# Meeting a DUF4406 Protein: A Binder Seen Residue by Residue

Our target is a DUF4406 domain-containing protein from Selenomonas, possibly one domain of a longer chain. Everything I show is computed: the structures are predicted, the binding verdicts are read from those predicted interfaces, and nothing has been measured.

Target sequence: MKRYYISHPFTGNEEANLADAERIRAELKASYPNICFMNPLGMFGDGGTTDYCTALADAMELLSCCEAIILCPGWERSIGCRAEKAYAIHKGIKITYLNEFNAETAKEKNDECGADKR

Starting binder, 90 residues: GLPKIDYDNMSIEELEKAAKEAYEKASPEERKELEEAIKKIEAADDPIDAALATIKELHAKNGGKLSMAIEVVMNYYLINLLEEAAAAAQ

This is the structural model for those sequences.
């Protein structure tokens, strides 16, 4: 089973960022029901029970269990998203970007339905 | 003390400045704890994984909440390690 990690900016606009990340997760799941999309913002709530670096460390534990990271728009300006990308590189986790992921996932889904159902 | 940090809207240089200020304001006990943590990380085969594990250890040891000084310094240290590793992989 494929597990894909959603990397989305958070601090500075937390309510809007939570809502946008959940919208992205739900749209991806509706389009690709055979993939488990992991939204760490939705999994740990708002990170409100712990400090930032501990929340980031917990999120990286989750990311280490994923096959790919999906970098959402705005990731370039987010120190947390850049850190998650860097960790994915360090662990050999596939790097994808939301716009390019949709194209790649449609291609992989097509191949998976034809090839990998053995 | 230290102001609330908007990490996702900071540059690495701004975070470095905040970490230096946090260290300068840290108690002797906090500085010792940070020094021991950094020494352990630097001795590890994989400093990035060691930094992540050390952050979790510090969190548990401090009753499930890091002081602002420890949080800011450790966050900078982890993120700087990661930024350096990503640059080297380019």

## The site and the starting contacts

The target's site mixes helices and loops. One loop runs P9 to G12, and D51 and S78 sit in others. The helices offer a greasy patch (A57, M60, A83, A86, Y87) ringed by charge: D58 and E61 are acidic; R82, K85 and K91 are basic.

The binder brings an N-terminal loop, D6 to N9, to the target's T11 and Y52. Its helix 3 faces the patch and its helix 4 runs alongside. Each candidate changes the best design so far, which I call the parent. Both chains have a residue 52 and a residue 79, so listen for whose is whose.

## The N-terminal loop and the edge of helix 4

The first candidate carries Y7R, D8E, L66R and L82I. In the parent, the binder's Y7 rests on the target's Y52, while D8 hydrogen-bonds around T11, Y52, S78 and G80. L66 meets D51, and L82 fills in among M60, A83, A86 and Y87. What would you guess? In this four-edit variant, the interaction with the target is predicted to be weakened, and the parent stands. R7 makes only slight contact, E8 keeps just T11 and S78, and I82 loses M60. One likely factor is that R7 brings positive charge near the target's R77.

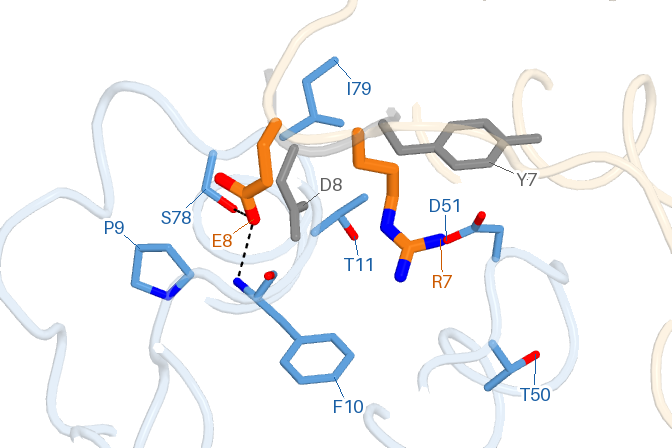
Close-up of D8E and Y7R, with target residues including T11, D51 and S78; old side chains are gray, new ones orange, and target residues blue. Each close-up shows one of several predicted models, with close polar atoms joined by dashes; the text goes by what most predictions agree on, which may be fewer bonds.

Next, D6N with Y7F. The side chain of D6 hydrogen-bonds to T11 and to the backbone of G12; Y7 lies on the target's Y52. Should D6N and Y7F be adopted, the model expects the target to be held about equally tightly, so the parent stays. F7 still lies on Y52, while N6 only leans on T11. Since phenylalanine keeps the aromatic ring, that contact plausibly survives without the hydroxyl.

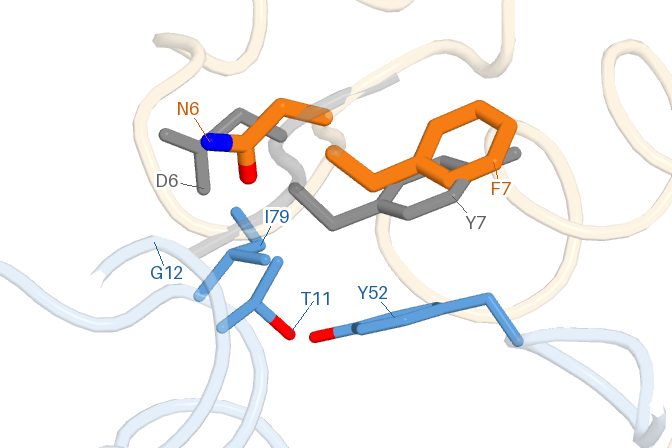
Close-up of Y7F and D6N, with target residues T11, G12, Y52 and I79.

Now a single edit on helix 4, E83M. E83 forms a salt bridge with the target's R82. For variant E83M, predicted target affinity versus the parent is higher, and E83M is carried forward. M83 gives up the salt bridge and lies against R82 and A83 instead. The likely reason is that a long nonpolar side chain gains more from that contact than the charge pair gave.

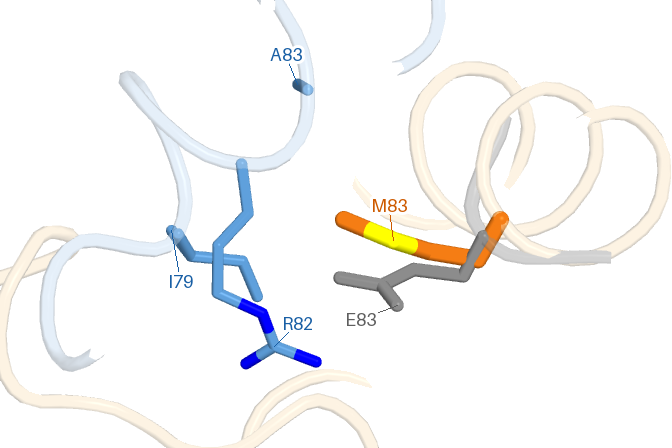
Close-up of E83M, with target residues I79, R82 and A83.

## Helix 3 over the patch

I55N comes with L78M. I55 sits against C53 and T54, and L78 makes slight contact with L56. The predicted affinity annotation for I55N and L78M is a large decline from the parent, which stands. N55 keeps C53 but loses T54, while M78 settles on L56. A polar asparagine probably suits a nonpolar contact poorly, though the pair can't be separated.

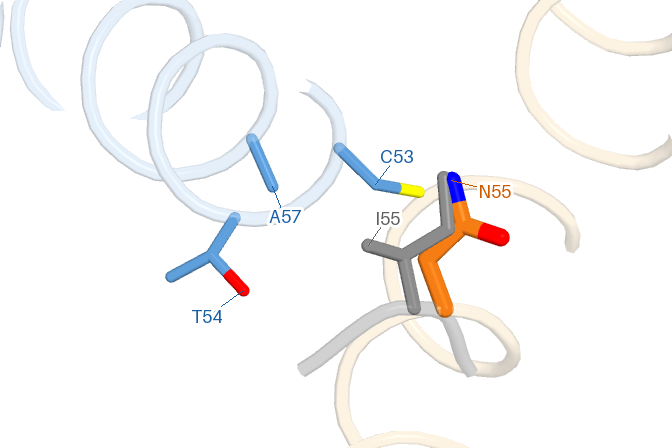
Close-up of I55N, with target residues C53, T54 and A57.

The next candidate has D8L, N9D, I48M and M83D. D8 holds its hydrogen-bond network around T11, N9 makes light contact, I48 sits on Y87 and H90, and M83 covers R82 and A83. Bearing these four substitutions, the binder is predicted to bind the target far less strongly, so none is kept. L8 touches only G12, D6 loses its contacts too, and D83 regains a salt bridge with R82. M48 still reaches Y87 and H90. Leucine's side chain can't hydrogen-bond, which probably hurts at position 8.

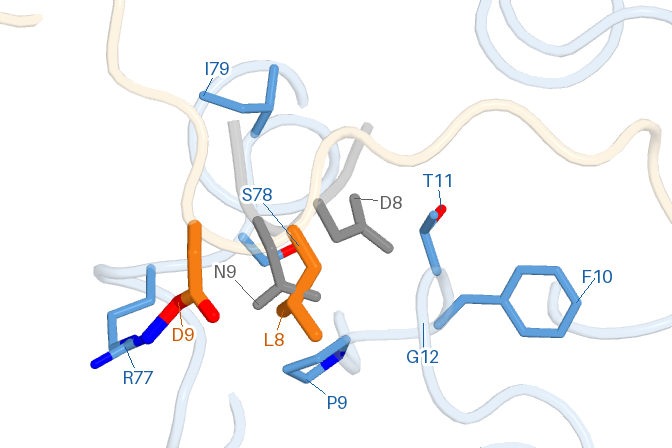
Close-up of D8L and N9D, with target residues including F10, T11, G12 and S78.

I48L arrives with L66K. I48 covers Y87 and H90; L66 sits by D51. In the I48L and L66K variant, the interaction with the target is predicted to be greatly weakened, and the parent remains. L48 keeps H90 but not Y87, and K66 finds no lasting partner. The whole binder also shifts, and D6 loses its hydrogen bonds, so the contacts don't tell us which edit matters.

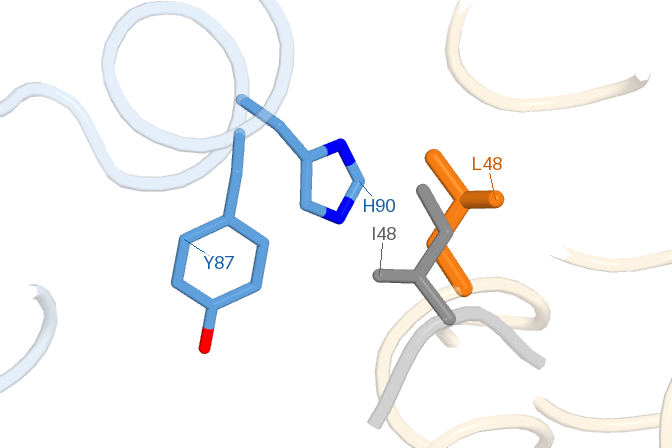
Close-up of I48L, with target residues Y87 and H90.

## Around D51, Y52 and C53

K65R and E71N come together. K65 makes slight contact with T49. E71 sits against D51, its side chain hydrogen-bonding to the backbone of the target's Y52. Should K65R and E71N be adopted, the target is predicted to be held more tightly, and both go forward. N71 stays by D51 and hydrogen-bonds to the backbone of C53 instead; R65 now grazes D51 as well as T49. Arginine's positive charge near D51 may help, but the two edits aren't tested apart.

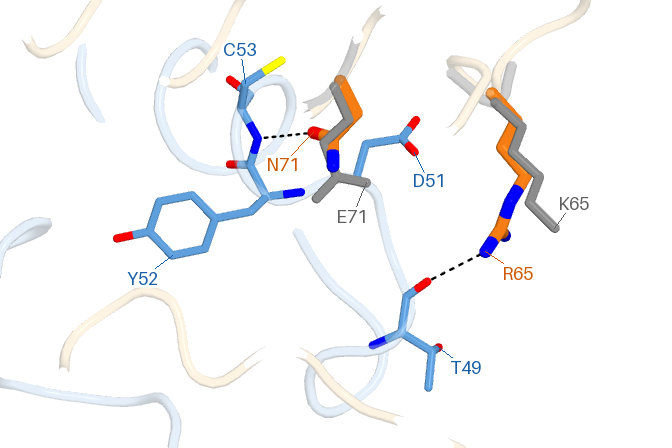
Close-up of E71N and K65R, with target residues T49, D51, Y52 and C53.

I48A pairs with N75W. I48 still covers Y87 and H90, and N75 lies against the target's Y52 and C53. For variant I48A and N75W, predicted target affinity versus the parent is much lower, so the parent stands. W75 keeps both of its neighbors, but A48 has only a faint touch on H90. Alanine is probably too small to fill that spot, although the bulky tryptophan may share the blame.

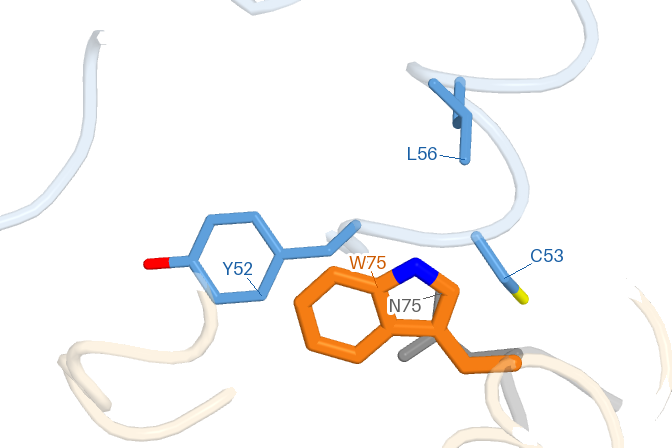
Close-up of N75W, with target residues Y52, C53 and L56.

## The M60 pocket and the far end of helix 4

Four edits now: L2S, L52I, N71E and A86E. L2 touches nothing steadily. The binder's L52 sits among A57, M60 and Y87, N71 is by D51 and C53, and A86 meets the target's own A86. The predicted affinity annotation for this set is an improvement over the parent, and all four are carried forward. I52 keeps the same three neighbors, and S2 still touches nothing. E71 returns beside the like-charged D51. E86 gains a salt bridge with K85 and lies on A86 and I89. That opposite-charge pair is a plausible help, but no single edit earns the credit.

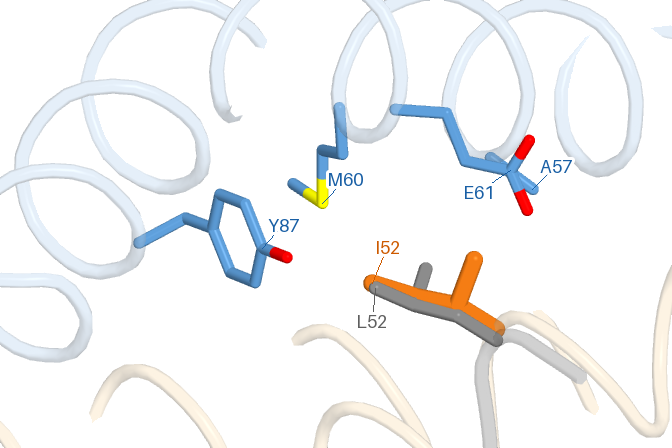
Close-up of L52I, with target residues A57, M60, E61 and Y87.

Position 52 again, alone: I52Y. I52 rests on A57, M60 and Y87. Bearing the I52Y substitution, the binder is predicted to bind the target far less strongly, and the parent keeps I52. Y52 of the binder still meets A57 and Y87 but loses M60. Tyrosine is probably too large and too polar here.

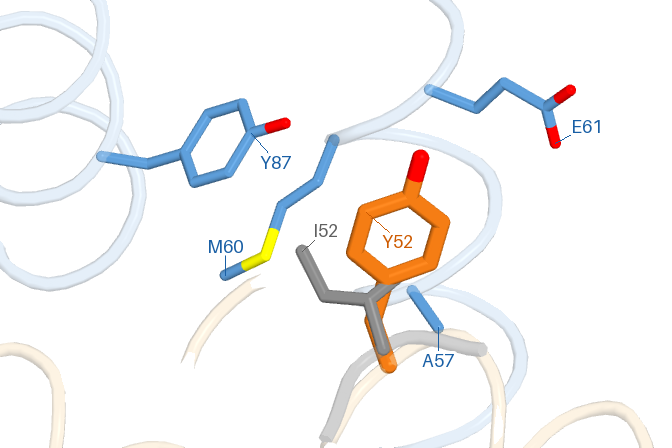
Close-up of I52Y, with target residues A57, M60, E61 and Y87.

The next candidate combines D8Q, E71M, V72F and L82F. D8 hydrogen-bonds widely, from F10 to G80; E71 is by D51; V72 has no steady contact; L82 sits among M60, A83, A86 and Y87. In this variant, the interaction with the target is predicted to be greatly weakened, and the parent stands. Q8 keeps one hydrogen bond, to T11, and F82 loses A86. M71 stays by D51, and F72 touches nothing steadily. Losing the negative charge at position 8 probably contributes.

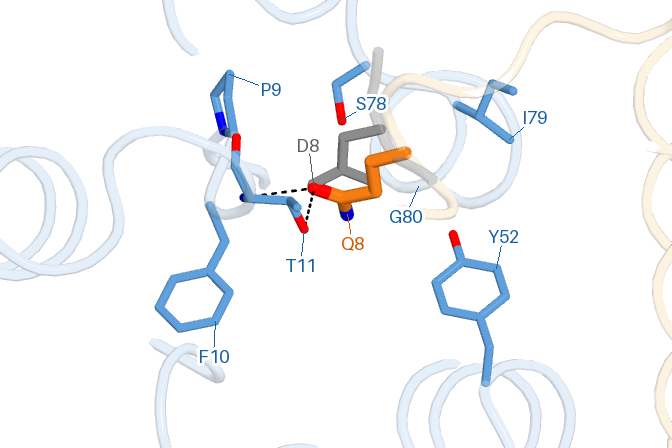
Close-up of D8Q, with target residues including T11, Y52, S78 and G80.

Then I52V, alone, on the same I52 contacts. Should I52V be adopted, the target is predicted to be held about equally tightly, so the parent stays. V52 keeps A57 and M60, and trades Y87 for E61. Valine is slightly smaller but just as nonpolar, which probably explains the small effect.

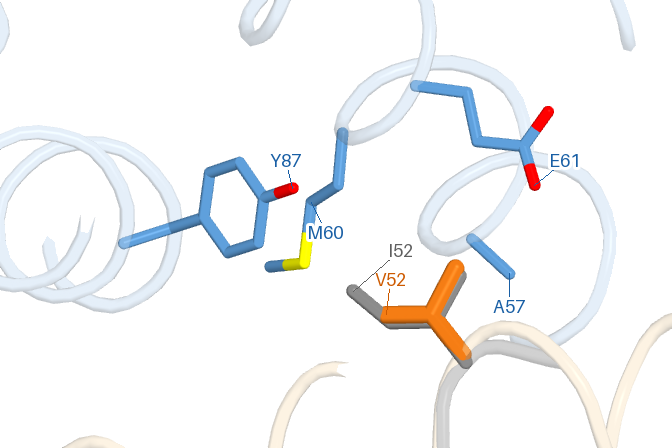
Close-up of I52V, with target residues A57, M60, E61 and Y87.

## The polar loop and the K91 end

Y7F, D8K, D49S and M83E come next. Y7 lies on the target's Y52, D8 holds its network, D49 hydrogen-bonds to Y87 and forms a salt bridge with K91, and M83 covers R82. For this variant, predicted target affinity versus the parent is much lower, and nothing is carried forward. K8 touches T11 and Y52 without hydrogen bonds, S49 loses both partners, and E83 pairs with R82. F7 keeps its ring contact. Reversing the charge at position 8 probably hurts.

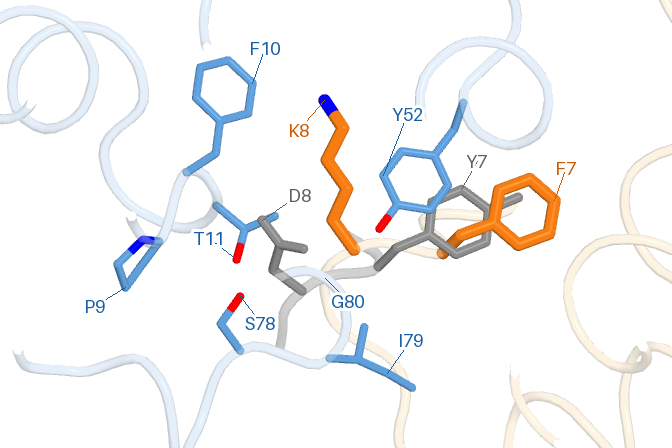
Close-up of D8K and Y7F, with target residues including T11, Y52, S78 and G80.

A gentler-looking set follows: Y7F, D8N, D49Q and E86R. The first three positions start from the same contacts, and E86 pairs with K85. The predicted affinity annotation is a large decline from the parent, which stands. N8 keeps hydrogen bonds to Y52 and to the backbone of G80 but loses those to T11. Q49 keeps Y87 without the K91 salt bridge, and F7 stays on Y52. R86 now faces K85 with like charge, a likely penalty among several changes.

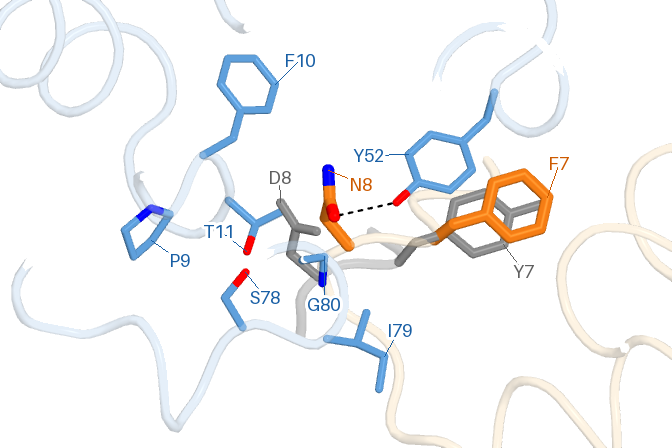
Close-up of D8N and Y7F, with target residues including T11, Y52, S78 and G80.

## Helix 1, helix 4 and the whole surface

L15F joins E71A. L15, on helix 1, meets the target's I79; E71 sits by D51. Bearing both substitutions, the binder is predicted to bind the target less strongly, and the parent holds. F15 still meets I79, A71 shifts to T50, and D8 loses its contacts with the target's Y52. Why D8 suffers, the contacts don't say.

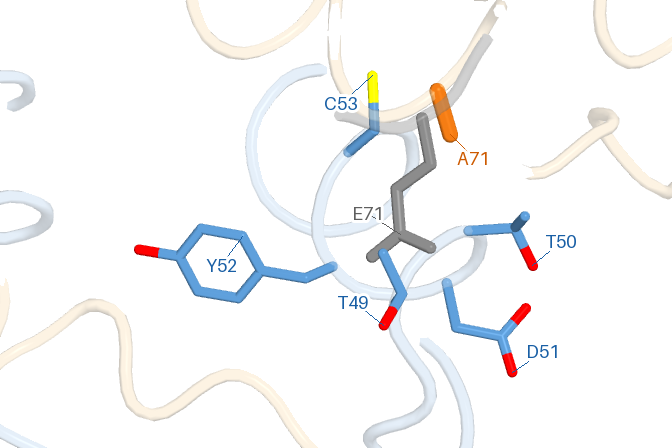
Close-up of E71A, with target residues T49, T50, D51, Y52 and C53.

D8L, I48Q, L66Y and I79A come as a set. D8 anchors the loop, I48 covers Y87 and H90, L66 meets D51 and C53, and the binder's I79 meets L56 and the target's I79. In this variant, the interaction with the target is predicted to be greatly weakened, and the parent stands. The model can't settle on how the binder sits, so there are no new contacts to trust. Swapping nonpolar I48 for polar glutamine is one plausible cause among four.

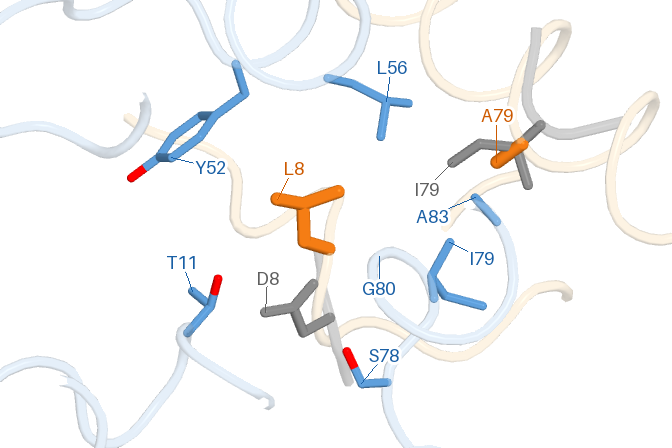
Close-up of D8L and I79A, with target residues including T11, L56, S78 and I79.

Finally, D49F, I55L, L82I and E86H. D49 holds Y87 and K91, I55 meets C53 and A57, L82 sits around M60, and E86 pairs with K85. Should these four be adopted, the target is predicted to be held far more weakly, and the parent survives. F49 finds no steady partner, L55 loses A57, I82 loses M60, and H86 keeps A86 and I89 but not the salt bridge. Giving up acidic side chains near K91 and K85 probably costs binding.

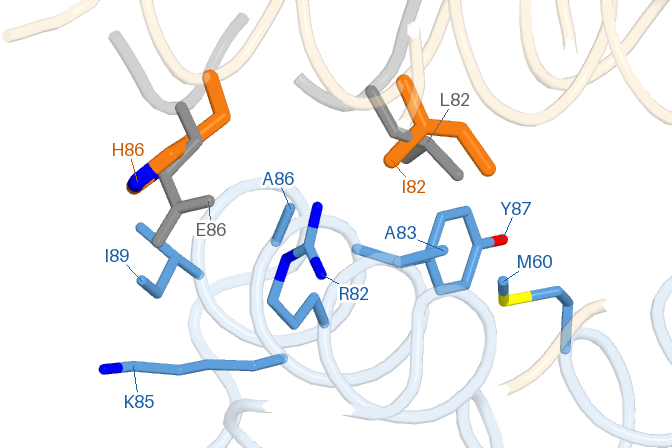
Close-up of L82I and E86H, with target residues including M60, K85, A86 and Y87.

## What this target wants from a binder

The best design overall is therefore the parent that emerged from the L2S, L52I, N71E and A86E set, with K65R and E83M beneath it. It is predicted to bind far better than the start.

Final binder: GSPKIDYDNMSIEELEKAAKEAYEKASPEERKELEEAIKKIEAADDPIDAAIATIKELHAKNGGRLSMAIEVVMNYYLINLLMEAEAAAQ

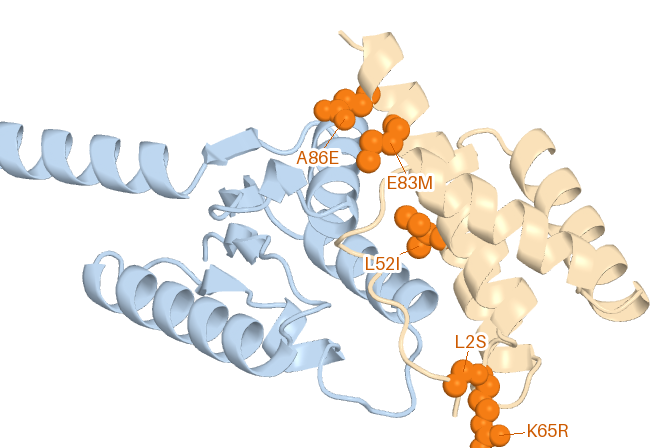
The whole final complex, with the target pale blue, the binder pale orange, and side chains that differ from the start shown as orange spheres.

The predictions favor an acidic anchor at binder position 8, specifically aspartate: glutamate, leucine, glutamine, lysine and asparagine all appear in weaker candidates, though always in company. Position 7 wants an aromatic ring on the target's Y52, and phenylalanine looks tolerable.

Over the patch, keep position 52 nonpolar and modest in size. Here the evidence is cleanest: alone, valine is neutral and tyrosine costs a lot. Isoleucine at 48 and 55, and leucine at 82, look worth keeping, but their replacements never appear alone.

For charge, the predictions favor aspartate at 49 facing K91, and glutamate at 86 is promising beside K85; both rest on grouped edits. Yet charge pairing isn't a universal rule: at 83, methionine alone beats glutamate against R82. Position 71 stays open, since both asparagine and glutamate appear in improved sets.

So avoid stripping the acidic loop, putting bulk or polarity into the M60 pocket, or placing positive charge beside K85. Treat all of this as guidance from models, still waiting for an experiment.